A tryptophan, sitting just ahead of the active-site cysteines, was the landmark of this site on bacterial thioredoxin. The binder was a nanobody. Every structure and change in binding described here was predicted by computer, not measured at the bench.

Target sequence: MGSSHVIEVNDLNFAQEVLQTDTPVLVDFSASWCAPCKRLAPIVDEIAAETAGEVKVVKLDVDASPEAAQRFGIRGLPTVVAFQKGEPVGRHVGLTNKKTLLALLGR

Starting nanobody: QVQLQESGGGLVQAGGSLRLSCAASGISIAGEEVAWYRQTPGKQRERIAIISVSGTIRYVDSVKGRFTISRDDAKNTMYLQMNSLIPEDTAVYYCNLAVHLGLVTLYFWGRGTQVTVSS

Computed backbone of the complex, before any changes:
């Protein structure tokens, strides 16, 4: 589970929370068994807190919600995908730092 | 192109047995983590059996003693032997391959095979 600033999404609400918004969205595709995903989680939490009100930061468990992962070709975990106006505008595969993730949104 | 394909599903009466197979192509399963998952309508997909990279085998409690995961690396295939089936085992069954690369884990699914256990 992420922080109170990270919104948990699933296949039932992915379109509503990620694709049908004008707010930039950072999606953390993750799984509970994934060790590098656990190491990325606090970095994603920091981004969510620092960008609250400007960027929506969400987390999706690919075991629980395989349809979104398949739709966007997620093959490696963790994967972070940035969305603007319903379109993917950048992605990073693997554990990384805050600077790299913010850069996906031009920040 | 990596592909995992399940077979062996179908309709079976309670108390019966089925053997699921999952053939991999485009990647070797030898030395990698393999697992079986299942999903019932309205519920999240759950991992029910795994062979870890170290060779350790684990099962969820609901299938222990009834299901056996195995692999044949020469045939690039993993298996799930399902015995003493009960209606609660009715689900779509998926095979899974995980390749751990340190900073990233690669993760591959099969398309699923339906198992239906009638009472």

Residues were numbered sequentially along each chain, not by an antibody scheme. At the start, the binder's CDR3 loop ran along the target's loops, with Leu103, Thr105 and Tyr107 making backbone hydrogen bonds to target Leu95, Leu77 and Arg75, respectively. Binder His100, Thr105 and Tyr107 gathered around target Trp33, while framework residues Tyr37, Gln44 and Arg45 met target Asp63, Ala64 and Pro66. This design was the first reference, and each candidate was built on the reference of the moment. All mutations were in the binder.

Candidate 1 was Tyr107Leu. The tyrosine had rested against target Trp33, Val62 and Leu77. Modelled in complex with the target, the variant was seemingly a much stronger binder, and it became the reference. Leucine gave up Val62 but kept the other contacts. Binder Arg45 gained hydrogen bonds to the backbone of target Val62 and Asp63, and binder Arg47 reached target Trp33. The smaller side chain probably let the framework settle closer.

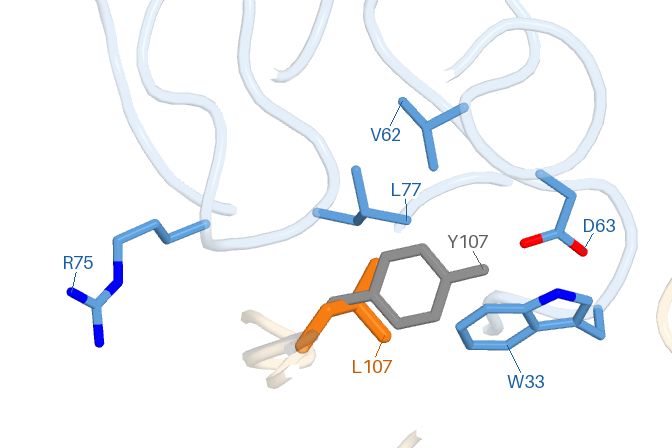
Tyr107Leu near target Trp33, Val62 and Leu77, with the old side chain gray, the new one orange and target residues blue. Only one of the repeated predictions is pictured each time, with dashes for its possible hydrogen bonds; the description keeps to bonds found in a majority of the models.

Candidate 2, Val104Trp, replaced a valine lying against target Gly76, Leu77 and Gly94. The mutation was expected to lower affinity sharply. Tryptophan touched target Gly76, Val93 and Gly94 but lost Leu77, suggesting that its ring was too large to sit where valine had.

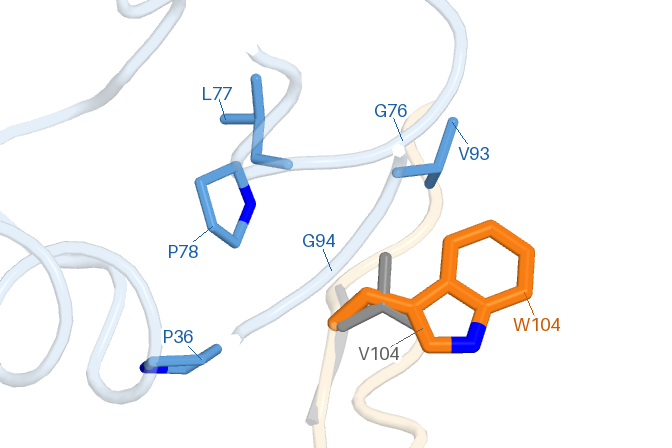
Val104Trp beside target Gly76, Leu77, Val93 and Gly94.

Candidate 3, His100Val+Leu103His, changed residues touching target Trp33 and Leu95, respectively. For the complex, this was predicted to be a strongly affinity-reducing change. His103 preserved the Leu95 contacts, but Val100 had no lasting partner, although binder Ala98 now met target Trp33. Losing the ring at 100 may have mattered, but the mutations were not separated.

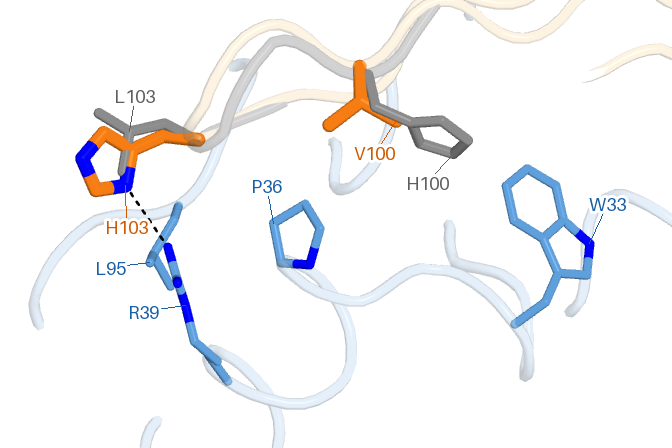
His100Val+Leu103His with target Trp33 and Leu95.

Candidate 4 was His100Phe+Leu107Tyr. Both old residues had touched target Trp33, and the leucine also Leu77. The modelled variant appeared to be a far weaker binder. It could not be placed reliably, so no contacts could be read. Undoing the first mutation was a plausible cause, leaving the effect of Phe100 unknown.

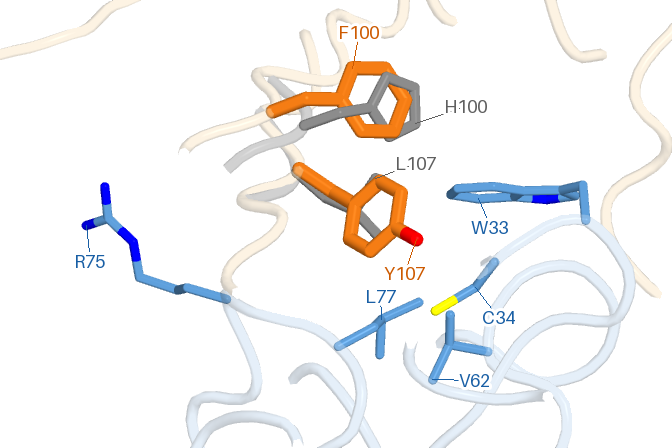
His100Phe+Leu107Tyr laid onto the reference pose, near target Trp33, Val62 and Leu77.

Candidate 5, Leu103Asn+Leu107Tyr, replaced the leucine on target Leu95 and the one on target Trp33 and Leu77. The pair was expected to lower affinity. Neither new residue held a steady contact, and binder Arg45 lost its hydrogen bonds to target Val62 and Asp63. Both ends of this CDR3 stretch seemed to have loosened.

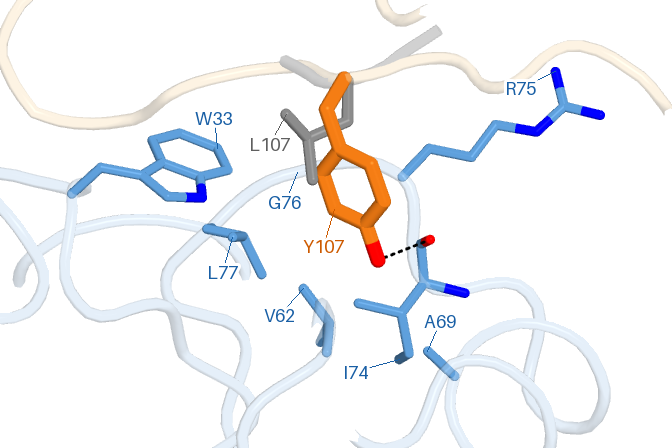
Leu107Tyr among target Trp33, Val62, Arg75 and Leu77.

Candidate 6 was Glu32Asn+Val104Leu+Thr105Val. Binder Glu32, in CDR1, had no stable contact; Val104 lay on target Gly76, Leu77 and Gly94, and Thr105 on target Trp33. The combination was computed to be affinity-enhancing and became the reference. Val105 kept Trp33 and the backbone bond to Leu77 while adding target Pro36. Leu104 touched only Gly94, and Asn32 stayed clear. Trading threonine's hydroxyl for a methyl plausibly suited the nonpolar rings nearby, though no single mutation could be credited.

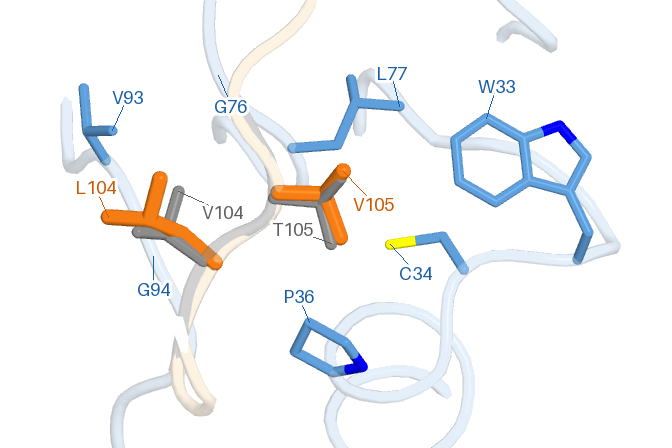
Val104Leu+Thr105Val against target Trp33, Pro36, Leu77 and Gly94.

Candidate 7 was Leu103His+Leu104Ile+Leu106Gln. The first two leucines had contacted target Leu95 and Gly94, respectively, while the third only grazed target Arg75 and Gly76. As modelled, the variant was seemingly a weaker binder. His103 and Gln106 matched their predecessors' contacts, Ile104 shifted to target Gly76 and Val93, and binder Arg45 lost a backbone bond to target Ala64. These modest shifts singled out no cause.

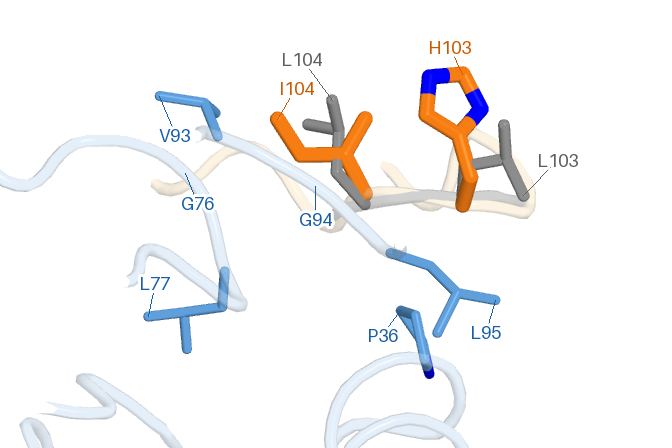
Leu103His+Leu104Ile near target Gly76, Val93 and Leu95.

Candidate 8, Leu107His, altered the leucine against target Trp33 and Leu77. It was expected to lower affinity greatly. Histidine retained those contacts and even hydrogen-bonded to target Asp63, while binder Arg45 lost its bond to target Val62. The new bond probably failed to repay the cost of putting a polar ring among nonpolar neighbours.

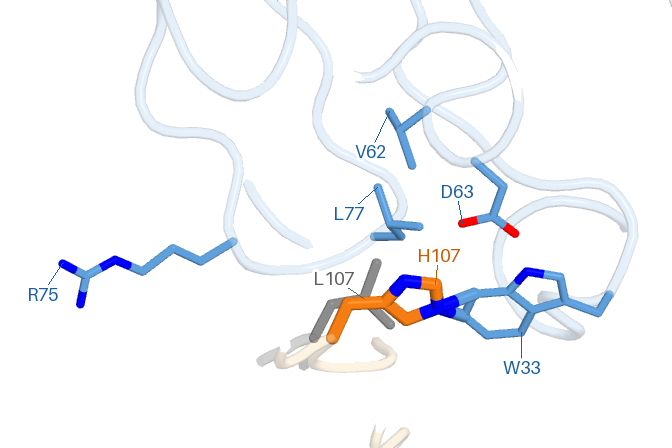
Leu107His with target Trp33, Val62, Asp63 and Leu77.

Candidate 9 was Arg58Thr+Leu103Arg. Binder Arg58, in CDR2, had no persistent contact, and Leu103 leaned on target Leu95. This was predicted to be an affinity-enhancing change, and both mutations entered the reference. Arg103 kept the packing and backbone pairing and added a hydrogen bond to the Leu95 backbone. Binder Ala98 gained target Trp33, and Leu104 gained target Gly76 and Leu77. Arginine's long stem and polar tip likely served both purposes, although an indirect effect of Thr58, still out of contact, remained possible.

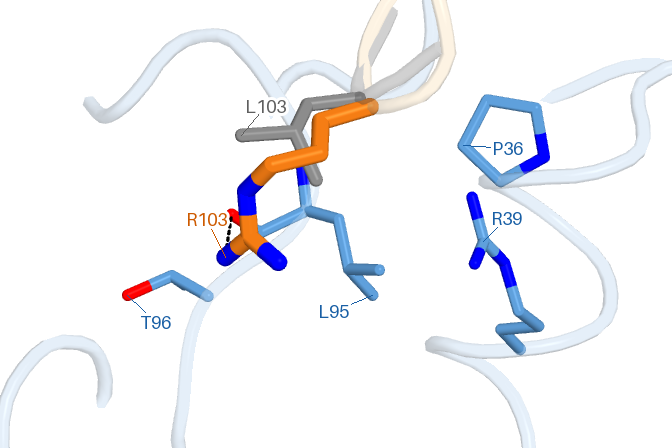
Leu103Arg beside target Pro36, Arg39, Leu95 and Thr96.

Candidate 10 was His100Tyr+Val105Arg. Both old residues had lain against target Trp33, and the valine also against Pro36. In the modelled complex, the variant looked a much weaker binder. Both new residues hydrogen-bonded to the Trp33 backbone and touched target Cys34, and Arg105 formed a salt bridge with target Asp63. However, binder positions 98, 100 and 105 stopped packing against Trp33, and Arg45 lost its bonds to target Val62 and Asp63. The polar gains apparently did not compensate.

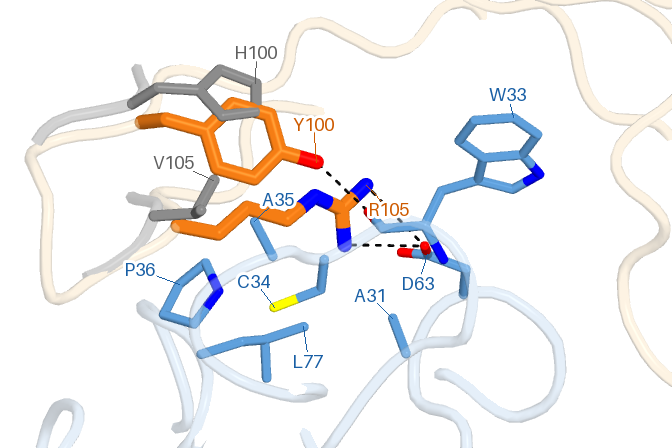
His100Tyr+Val105Arg around target Trp33, Cys34, Pro36 and Asp63.

Candidate 11 was Leu104Phe+Val105Tyr. The leucine had spanned target Gly76, Leu77, Val93 and Gly94, and the valine target Trp33 and Pro36. The mutations were expected to lower affinity. Tyr105 added target Cys34, but Phe104 kept only Val93 and Gly94, and binder His100 left Trp33. The rings may have crowded the loop.

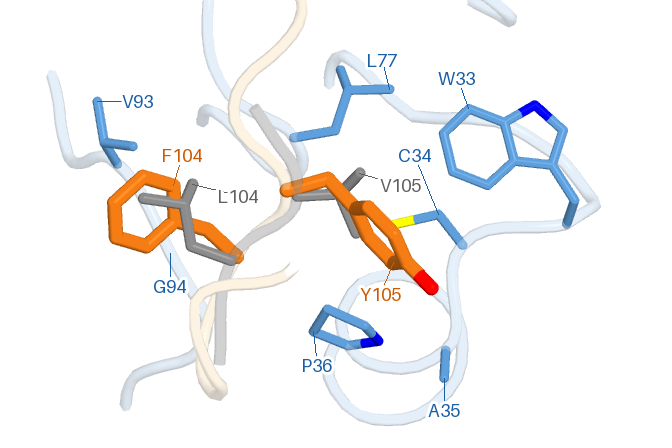
Leu104Phe+Val105Tyr with target Trp33, Pro36, Val93 and Gly94.

Candidate 12 was Asn32Gln+Leu104Met+Leu107Tyr. The asparagine had no regular partner, Leu104 covered that same glycine-rich patch, and Leu107 met target Trp33 and Leu77. The change was computed to be strongly affinity-reducing. Met104 lost target Gly76 and Leu77. Tyr107 left Trp33 and bonded to the backbone of target Ile74, while binder Arg45 lost its bonds to target Val62, Asp63 and Ala64. This fitted the idea that tyrosine held the framework off, though methionine may have contributed.

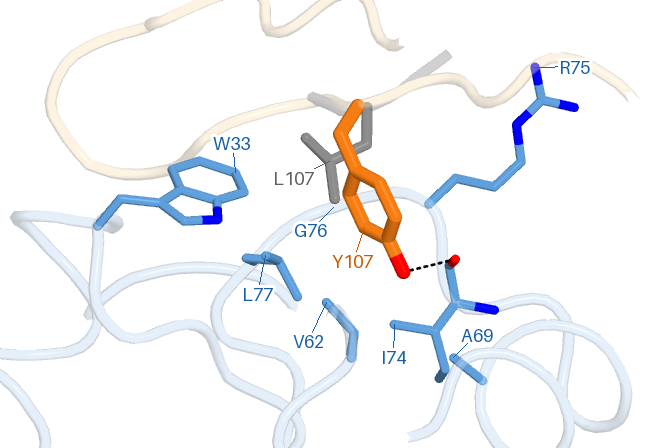
Leu107Tyr near target Trp33, Val62, Ile74 and Arg75.

Candidate 13, His100Ile+Arg103Phe+Leu104Tyr, replaced the residues on target Trp33, Leu95 and the glycine-rich patch, respectively. Modelled with the target, it was seemingly a far weaker binder. Ile100 made no lasting contact, Phe103 lacked arginine's extra hydrogen bond, and Tyr104 touched only target Val93. Any of these losses could have contributed.

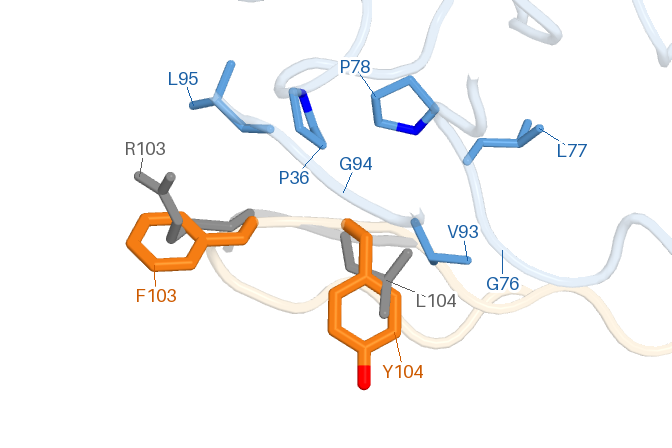
Arg103Phe+Leu104Tyr beside target Val93, Gly94 and Leu95.

Candidate 14 was Glu33Gln+Val105Phe. The binder's Glu33, in CDR1, had just brushed the target's Trp33, while Val105 sat on target Trp33 and Pro36. The pair was expected to reduce affinity. Gln33 now lay against the tryptophan, Phe105 added target Cys34, and binder Arg47 formed a salt bridge with target Asp63. Yet binder Arg45 lost its bonds to target Val62 and Asp63, and Gln44 changed partners, suggesting an unfavorable framework shift.

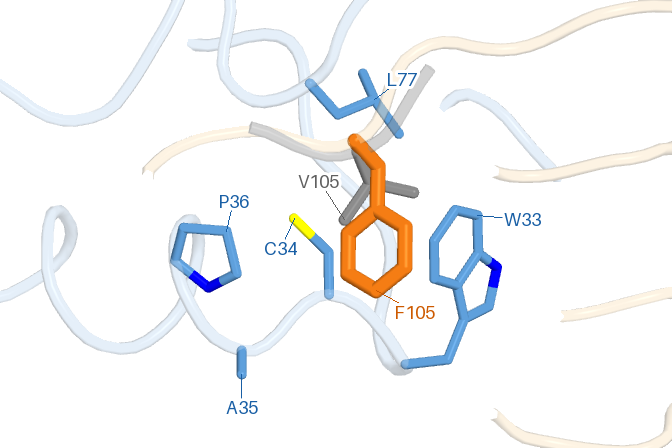
Val105Phe against target Trp33, Cys34 and Pro36.

Candidate 15, Glu33Arg+Val105Ala, changed the same glutamate at the edge of target Trp33 and the valine on Trp33 and Pro36. It was predicted to be a heavily affinity-reducing change. Binder Arg33 packed against the tryptophan and, like Arg47, paired with target Asp63. Ala105 no longer reached Pro36, and binder Arg45 lost its hydrogen bonds to target Val62, Asp63 and Ala64. Alanine was perhaps too small, and the salt bridges may have displaced Arg45.

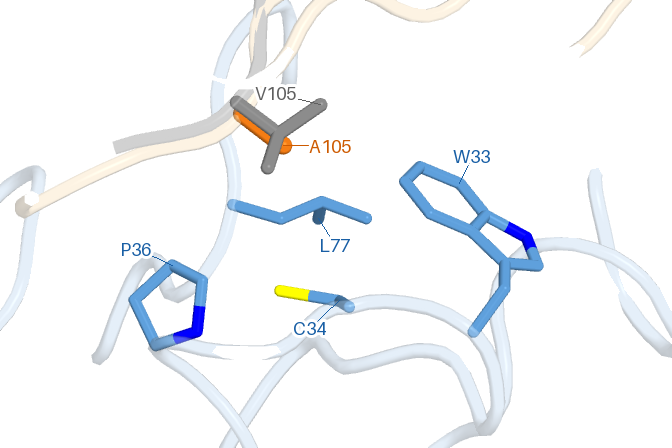
Val105Ala with target Trp33, Pro36 and Leu77.

Candidate 16 was Arg103Leu+Leu107Asp+Phe108Trp. The arginine had held target Leu95 and the leucine target Trp33 and Leu77, while the phenylalanine had no consistent contact. The modelled variant seemed a much weaker binder. No trustworthy arrangement emerged, so contacts offered no explanation. A charge in the nonpolar site at 107 was a reasonable suspect.

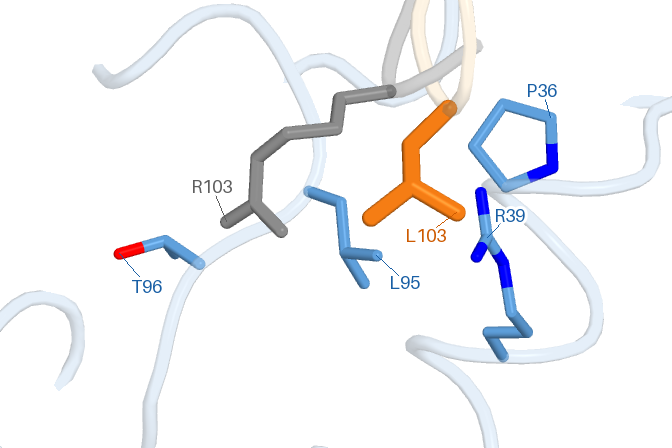
Arg103Leu laid onto the reference pose, near target Arg39 and Leu95.

Candidate 17 was Glu33Gln+Leu106Arg+Leu107Arg. Binder Glu33 had skimmed target Trp33, Leu106 had skimmed target Arg75 and Gly76, and Leu107 had rested on target Trp33 and Leu77. The mutations were expected to lower affinity steeply. The binder's placement was again uncertain. Charge at 107, or repulsion from target Arg75, might have been responsible.

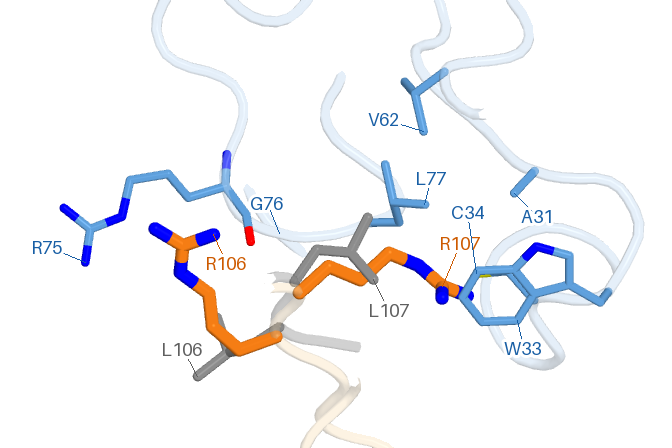
Leu106Arg+Leu107Arg laid onto the reference pose, near target Trp33, Arg75 and Leu77.

Candidate 9 was the best design overall and was predicted to bind far better than the start. It carried Glu32Asn+Arg58Thr+Leu103Arg+Val104Leu+Thr105Val+Tyr107Leu. Its confidently modelled interface also included hydrogen bonds from binder Tyr37 to target Asp63 and from the backbone of binder Gly102 to target Arg39.

Final nanobody: QVQLQESGGGLVQAGGSLRLSCAASGISIAGNEVAWYRQTPGKQRERIAIISVSGTITYVDSVKGRFTISRDDAKNTMYLQMNSLIPEDTAVYYCNLAVHLGRLVLLFWGRGTQVTVSS

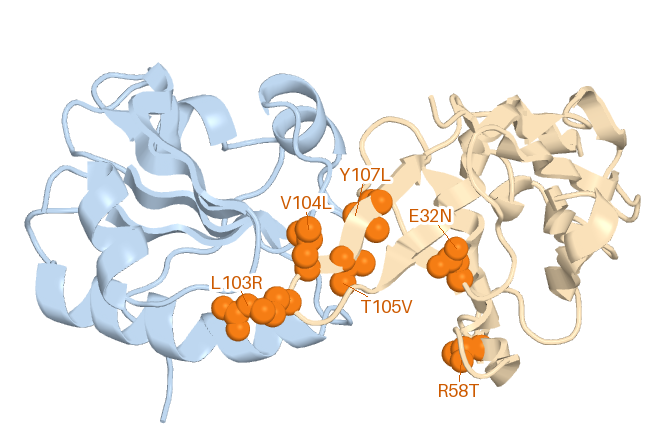
The whole final complex, with the target pale blue, the binder pale orange and side chains that differ from the start as orange spheres.

The predictions favored a CDR3 whose backbone at 103, 105 and 107 paired with target Leu95, Leu77 and Arg75, with compact side chains around target Trp33. Leucine at 107 had the clearest support, outperforming tyrosine and histidine in single mutations. Position 104 suited a modest aliphatic residue, valine or leucine, against target Gly76 and Gly94. Evidence from combined mutations favored valine at 105 against target Trp33 and Pro36, arginine at 103 along target Leu95, and keeping histidine at 100. In the framework, the favored designs let Arg45 hydrogen-bond to the target backbone from Val62 to Ala64.

The predictions disfavored tryptophan at 104 and polar rings at 107. Less directly, they argued against other aromatics at 104, bulky or very small residues at 105, and charge at 107. New hydrogen bonds or salt bridges to the side chain of target Asp63 did not rescue any candidate in which binder Arg45 lost its backbone bonds nearby.